# Mutating a minibinder against a winged helix-turn-helix protein

The starting design is a 92-residue minibinder that rests its first and third helices, along with a loop, against a winged helix-turn-helix domain-containing protein from Chitinophagaceae. All structures and binding outcomes here are computed predictions, untested by experiment.

Target sequence: MEEIITTYKPLDAVTFRQAAIEILKAAGKQMHYTEITKEAIKEGYWRPQDEEFIKQHMYQAIKADLRKKRYGSVFVEVAPGTYEINRLVVKE

Starting design: SEEDLDDISDDDMEYLGNLHAATIAPLAGGKFEISKDDYSPAELKKIRKKLLKKKDKLEKYRENARRLANIFFQVKLSDKEIDKGIDAVLNQ

In silico complex, binder last:
């Protein structure tokens, strides 16, 4: 019998893309990618070392989604480096 | 200026880093979800071949993958475990 919706679930790691989605959804507003990074680290998504490396990969992950999915991306760039959730793609 | 000659984009490198994390996540006691639809098997095969031919890009991938593994997972994995995962990604 597998453990079902247990008293304990191990923390799964998340991509930078997925962390950005969750942070932006929770904020309900646009955020600069450096702010997204700081909130993600504060929430404990990742070990907090190497923040500059994390910032660079956060930016890269968001831009990669925009480049690959275009108007189907979960993100909208509202100003250079500033993003919000694409309400046409992501439902609350 | 010579980015076209390298042929391996930052987006490709980012995806391969996520693929590595997904490959080794069970060793850290968890899961790491990636979007498998972003790249076809044929696209991945081409990217792997290009990466194996470009010594500087291969070294960058290995270093990035090691740094990402140390960020993504709360449990520190050994260099051997991380490197085994890198080899698995490159030989798929």
């Amino acid at each position: 019998m597998e453990e079902i919706i247990t008293t304990y679930k191990p923390l799964d790691a998340v991509t930078f893309r997925q962390a950005a989605i969750e942070i932006l959804k929770a904020a309900g507003k646009q955020m600069h990618y450096t702010e997204i990074t700081k909130e993600a680290i504060k929430e404990g998504y990742w070990r907090p070392q190497d923040e500059e490396f994390i910032k660079q990969h956060m930016y890269q992950a968001i831009k990669a989604d925009l480049r690959k999915k275009r108007y189907g991306s979960v993100f909208v760039e509202v100003a250079p480096g500033t993003y919000e959730i694409n309400r046409l793609v992501v439902k609350e | 200026s010579e980015e076209d000659l390298d042929d391996i984009s930052d987006d490709d490198m980012e995806y391969l880093g996520n693929l590595h994390a997904a490959t080794i996540a069970p060793l850290a006691g968890g899961k790491f979800e990636i979007s498998k639809d972003d790249y076809s098997p044929a696209e991945l095969k081409k990217i792997r071949k290009k990466l194996l031919k470009k010594k500087d890009k291969l070294e960058k991938y290995r270093e990035n993958a090691r740094r990402l593994a140390n960020i993504f997972f709360q449990v520190k994995l050994s260099d051997k475990e991380i490197d085994k995962g890198i080899d698995a990604v490159l030989n798929q």

On the binder's third helix, L68, I71 and F72 meet a largely aromatic patch formed by target F16, W46, F53 and I54. In the loop, binder K31 hydrogen-bonds through its backbone to target D12 and A13, while binder F32 lies across target A13, V14 and T15. On the first helix, binder E14 hydrogen-bonds to target H57 and leans on target Q60. Each step below mutates the binder, working from the current lead, the best design up to that point.

1. Is the E14H, N18T, G29L variant a stronger binder? No, it is predicted to be far weaker. In the starting design, E14 bonds to target H57, N18 grazes target T15, and loop residue G29 has no steady partner. The variant cannot be placed reliably on the target, so there are no new contacts to show which mutation matters.

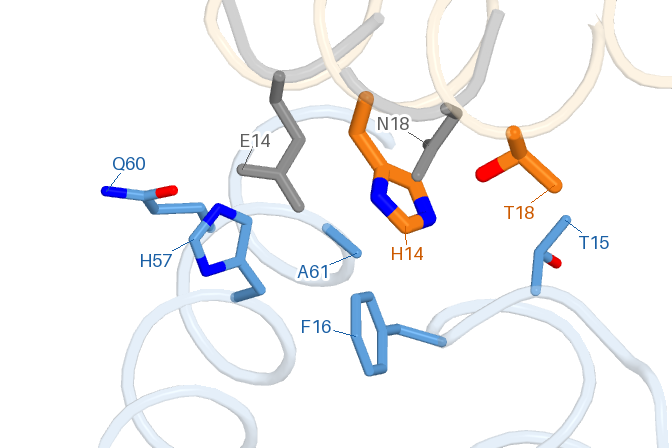
E14H and N18T near target T15, H57 and Q60, with old side chains in gray, new ones in orange and target residues in blue. In every panel, a dashed line is a polar contact in that particular model; the description keeps to bonds found in a majority of the models.

2. Does the K31Q, F72H variant lose affinity for the target? Yes, much of its predicted affinity is lost, and no dependable complex emerges. K31 binds through its backbone, which glutamine shares, whereas F72 presses against target F16 and W46. A smaller, more polar histidine in that greasy spot is the likelier cause, though neither mutation is tested alone.

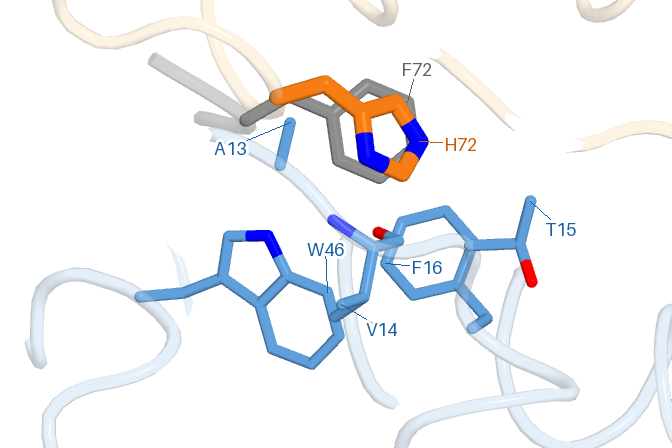
F72H beside target F16 and W46.

3. Do I71A and F72M leave binding better or worse than in the current lead? Far worse, by prediction, with no settled placement. I71 nestles against target W46, F53 and I54, and F72 against target F16 and W46. Alanine removes bulk and methionine gives up a flat ring, so the pair probably leaves this patch poorly covered.

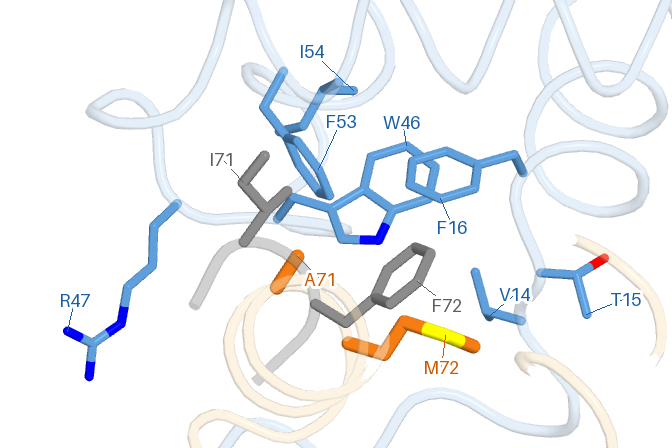
I71A and F72M among target F16, W46, F53 and I54.

4. How do E14N, F32M and I71P look for binding? Poor: modelled binding deteriorates sharply, and the binder's position becomes uncertain. The first helix, loop and third helix all change at once. Proline is a natural suspect, since it distorts helices and I71 makes a backbone hydrogen bond with target R47, but its share cannot be separated out.

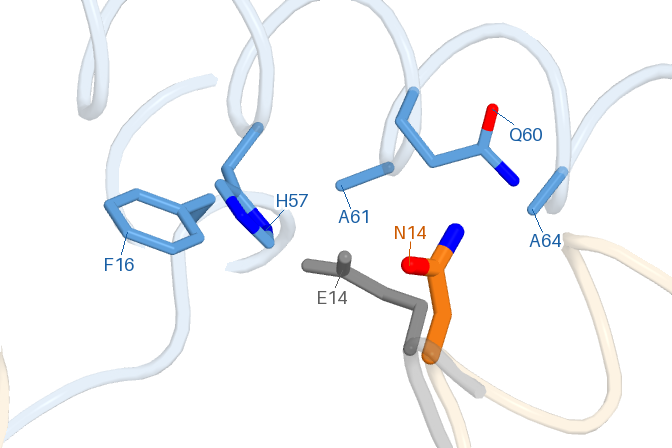
E14N near target H57 and Q60, overlaid on the earlier design's pose.

5. Is the E14L, L68K, V75A variant likely to gain or lose affinity? It is expected to lose a great deal, and no credible bound structure is found. E14 gives up its hydrogen-bonding group, while V75 only brushes target R47 to begin with. L68 sits against target F16, F53 and H57, where burying a lysine's charge could be costly.

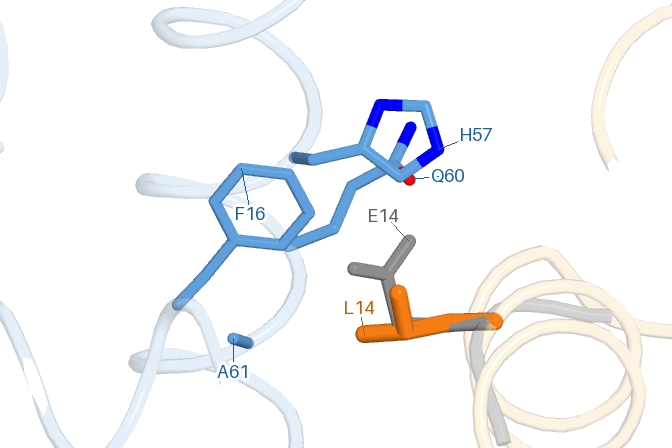
E14L near target F16, H57, Q60 and A61.

6. Is the G30S, F32G, F72W variant a stronger binder? No, it is computed to be much weaker, with no trustworthy placement. G30 hardly reaches target D12, but F32 covers target A13 through T15, which glycine has no side chain to do. Tryptophan may also fit badly where F72 meets target F16 and W46.

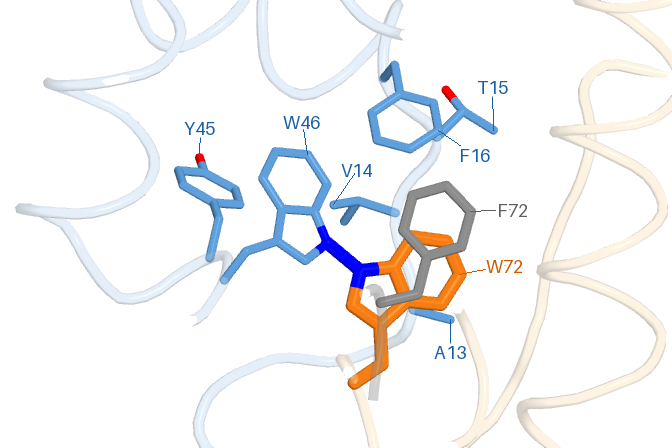
F72W beside target A13, F16 and W46.

7. Does the E14L, N18Q variant lose affinity for the target? No, it gains greatly in predicted affinity and becomes the current lead. On the first helix, L14 drops the hydrogen bond to target H57 and rests against target Q60 and A61. The longer Q18 lies against target T15, which asparagine only skims, and binder L68 loses touch with target H57. Closer packing plausibly outweighs the lost polar bond, though the two mutations share the credit. E14L also appears in step 5, so that loss probably comes from its companions.

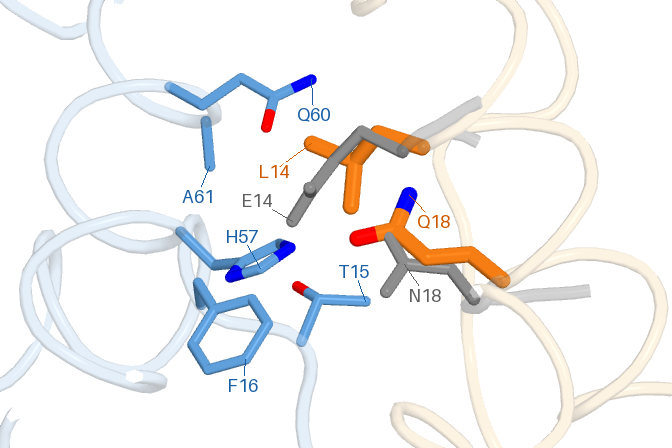
E14L and N18Q with target T15, H57, Q60 and A61.

8. Do F32G, Q74P and V75P leave binding better or worse than in the current lead? Much worse in the prediction, which yields no reliable complex. As in step 6, the ring over target A13 through T15 disappears. Q74 touches target Y8 and bonds to the backbone of target Y45, with V75 just reaching target R47; consecutive prolines may bend this loop away.

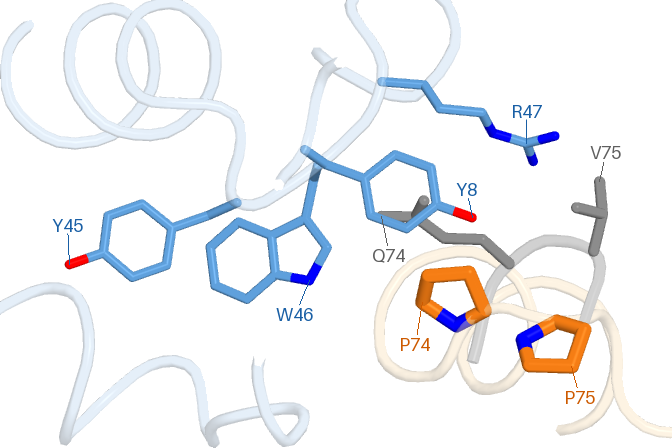
Q74P and V75P near target Y8, Y45 and R47, overlaid on the earlier design's pose.

9. How do D11G, I71F and V75E look for binding? Promising: predicted binding improves, and all three carry forward into the current lead. F71 meets the same target residues as isoleucine (F16, W46, D50, F53 and I54), perhaps filling the patch better. E75 turns a glancing contact with target R47 into a salt bridge. On the first helix, G11 gives up a salt bridge to target R67 and most contact with target A64. Elsewhere, binder Q18 gains a hydrogen bond to the target's F16 backbone, binder D37's backbone bonds to target K69, and binder D38 meets target R17. Binder L68 and F73 lose target F16 and A13, respectively. No single mutation can claim the gain.

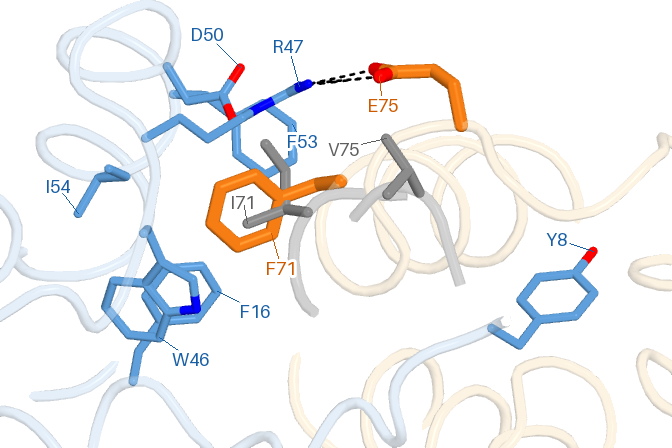
I71F and V75E with target F16, W46, R47, F53 and I54.

10. Is the F32L, E43D, R67H variant likely to gain or lose affinity? Likely neither: predicted affinity holds, and the current lead stays. L32 still covers target A13 through T15, suggesting that a ring is optional there. On the second helix, the shorter D43 loses the salt bridge to target K68. Binder position 67 only grazes target F53 either way, and binder K31 gains packing against target D12.

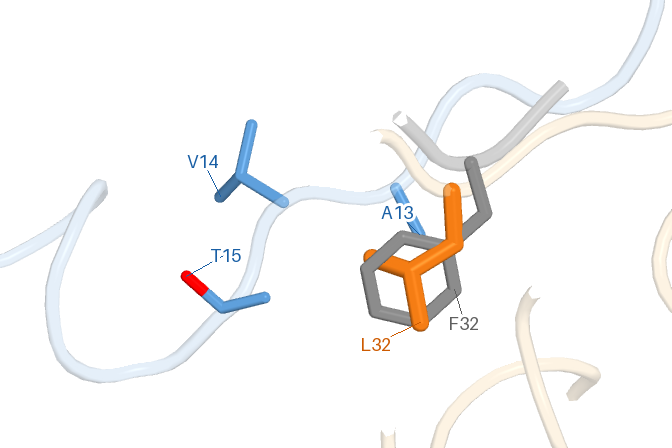
F32L against target A13, V14 and T15.

11. Is the F32I, N64L variant a stronger binder? No, it is predicted to be far weaker. I32 keeps only faint contact with target A13 and T15, while position 64 on the third helix remains marginal to target H57. The binder shifts, its Q18 losing the bond to target F16 and its Q74 leaving target R47. Isoleucine branches nearer the backbone than leucine and may fit this surface less well, though N64L could contribute.

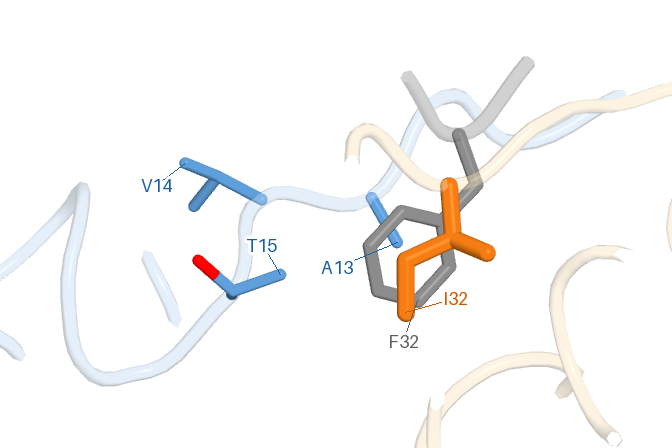
F32I beside target A13, V14 and T15.

12. Does the F32L, D38S variant lose affinity for the target? No, modelled affinity is preserved, and the current lead is kept. Leucine again maintains the loop's contacts. D38 leans on target R17 and bonds through its backbone to target K68, but sits near the like-charged target D65. Serine scarcely engages the target, so lost contact and relieved repulsion may cancel. Binder F72 also loses target W46.

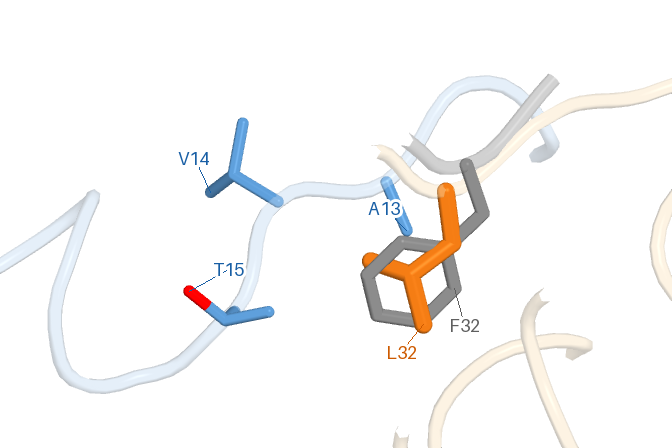
F32L with target A13, V14 and T15.

13. Do F32Y and F72W leave binding better or worse than in the current lead? Far worse, as computed. Y32 keeps the contacts with target A13 through T15, while W72 retains target F16 but trades target W46 for A13. The larger ring may sit awkwardly, or tyrosine's hydroxyl may carry a cost. Losing that W46 contact is an incomplete explanation, since step 12 tolerates it.

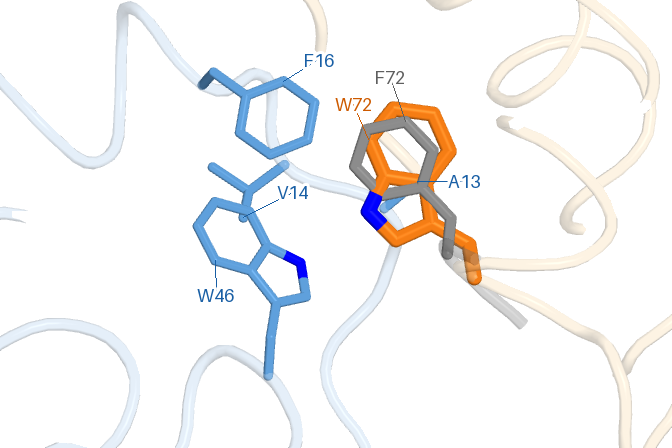
F72W among target A13, V14, F16 and W46.

14. How do Q18T, F32W and K76Y look for binding? Poor: predicted binding falls steeply. The short T18 loses the bond to the target's F16 backbone and most contact with target T15. W32 keeps phenylalanine's partners, and loop position 76 stays peripheral, near target Y8. Binder D38 and Q74 also let go of target R17 and R47, respectively. Losing glutamine's reach is a plausible cause, but it is not isolated.

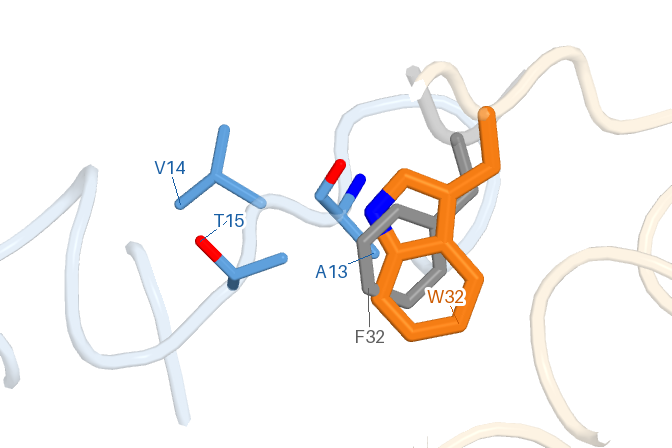
F32W over target A13, V14 and T15.

15. Is the G29W, Y39E variant likely to gain or lose affinity? A large loss is predicted, with no convincing bound arrangement. Y39 lies against target K68, and glutamate removes that ring, although its charge might seem to suit lysine. G29 has no steady contact, but the loop may need its flexibility. The contacts cannot decide between these explanations.

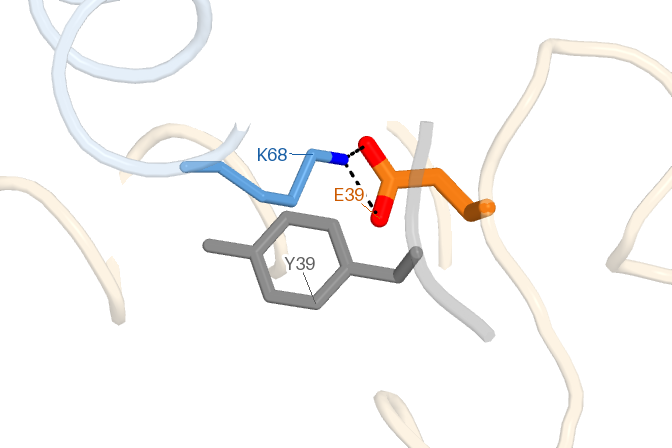
Y39E beside target K68.

16. Is the F71Y, Q74V variant a stronger binder? No, it is expected to be much weaker, and its placement is unresolved. F71 sits in the target's aromatic patch, where an added hydroxyl might be buried without a partner. Q74 rests against target R47, which the shorter valine may not reach.

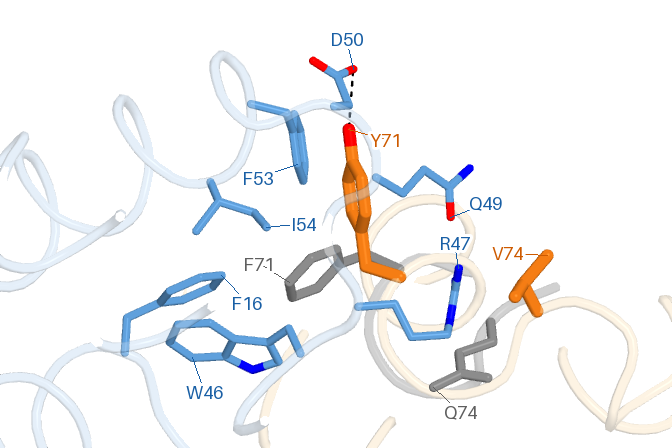
F71Y and Q74V with target F16, W46, R47 and F53.

17. Does the A28N, D38F, E43L variant lose affinity for the target? Yes, computed affinity drops heavily, leaving no clear binding mode. A28 only brushes target L11, and step 10 suggests that E43's salt bridge to target K68 is dispensable. Suspicion therefore falls on D38F, which puts a bulky nonpolar ring among charged target residues.

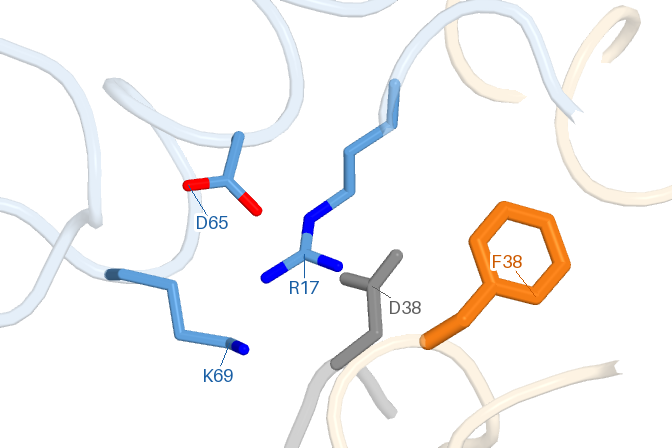
D38F near target R17, D65 and K69.

18. Do Q18M and D38Y leave binding better or worse than in the current lead? Far worse, according to the prediction, with no well-defined complex. Methionine cannot reproduce Q18's hydrogen bond to the target's F16 backbone. Tyrosine again brings a large ring close to target R17 and D65, so either mutation could be responsible.

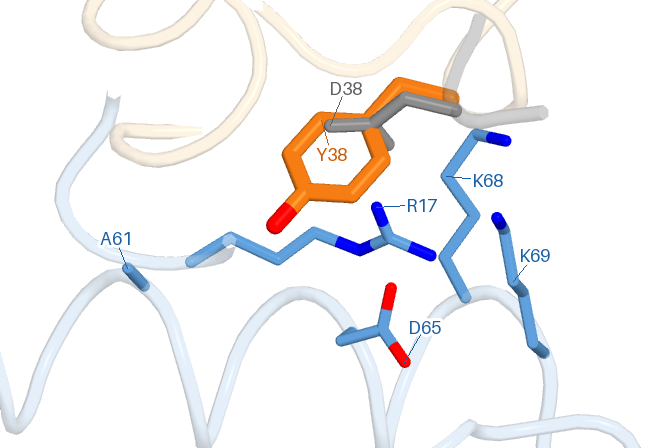
D38Y near target R17, D65, K68 and K69, overlaid on the earlier design's pose.

19. How do K31V and E43W look for binding? Poor: predicted binding deteriorates, though less than in the previous step. V31 keeps the backbone pairing with target L11 and A13 but loses the bond to target D12. W43 gives up the salt bridge to target K68 and finds no lasting partner. Binder Y39 and F72 also lose target K68 and W46, respectively, so small losses may be adding up.

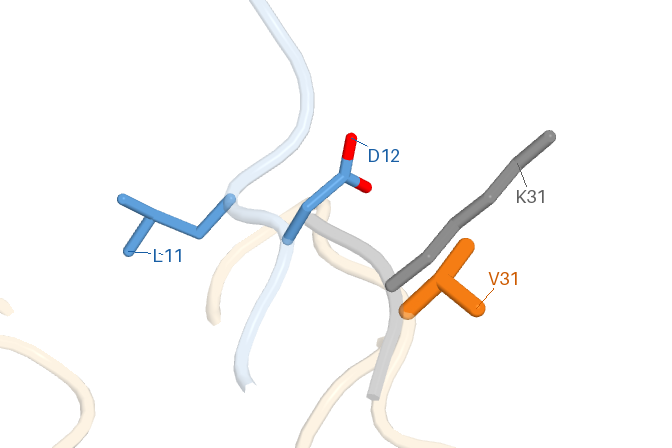
K31V beside target L11 and D12.

The best design overall comes from step 9 and carries D11G, E14L, N18Q, I71F and V75E. It is predicted to bind far better than the start, with a confidently modelled interface.

Final design: SEEDLDDISDGDMLYLGQLHAATIAPLAGGKFEISKDDYSPAELKKIRKKLLKKKDKLEKYRENARRLANFFFQEKLSDKEIDKGIDAVLNQ

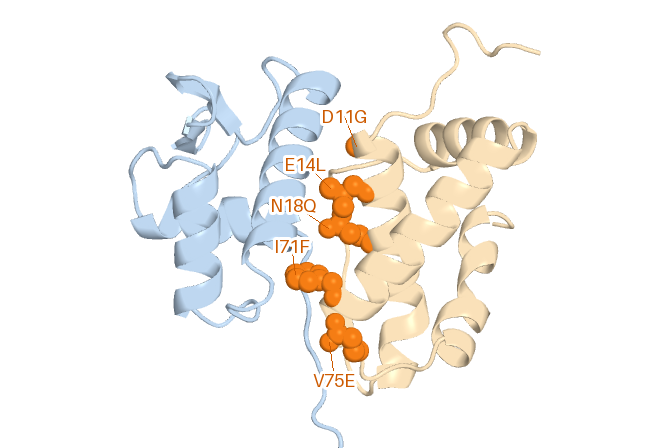
The final complex, with the target in pale blue, the binder in pale orange and side chains that differ from the start as orange spheres.

The predictions favor a binder that covers target F16, W46, F53 and I54 with hydrophobic side chains: phenylalanine at binder positions 71 and 72, supported by leucine at 68. They favor a loop whose backbone at 31 pairs with target L11 and A13, followed by phenylalanine or leucine at 32. On the first helix they favor leucine at 14 together with glutamine at 18, which reaches target T15 and the F16 backbone. At the edge, glutamate at binder position 75 complements target R47, and a small polar residue, aspartate or serine, suits 38.

The predictions disfavor variants with alanine, proline or tyrosine at binder position 71; histidine, methionine or tryptophan at 72; lysine at 68; glycine, isoleucine, methionine or larger rings at 32; threonine or methionine at 18; and bulky residues at 29 or 38. Each of these comes with other mutations, so the warnings are firmest where they recur, as at 71 and 72.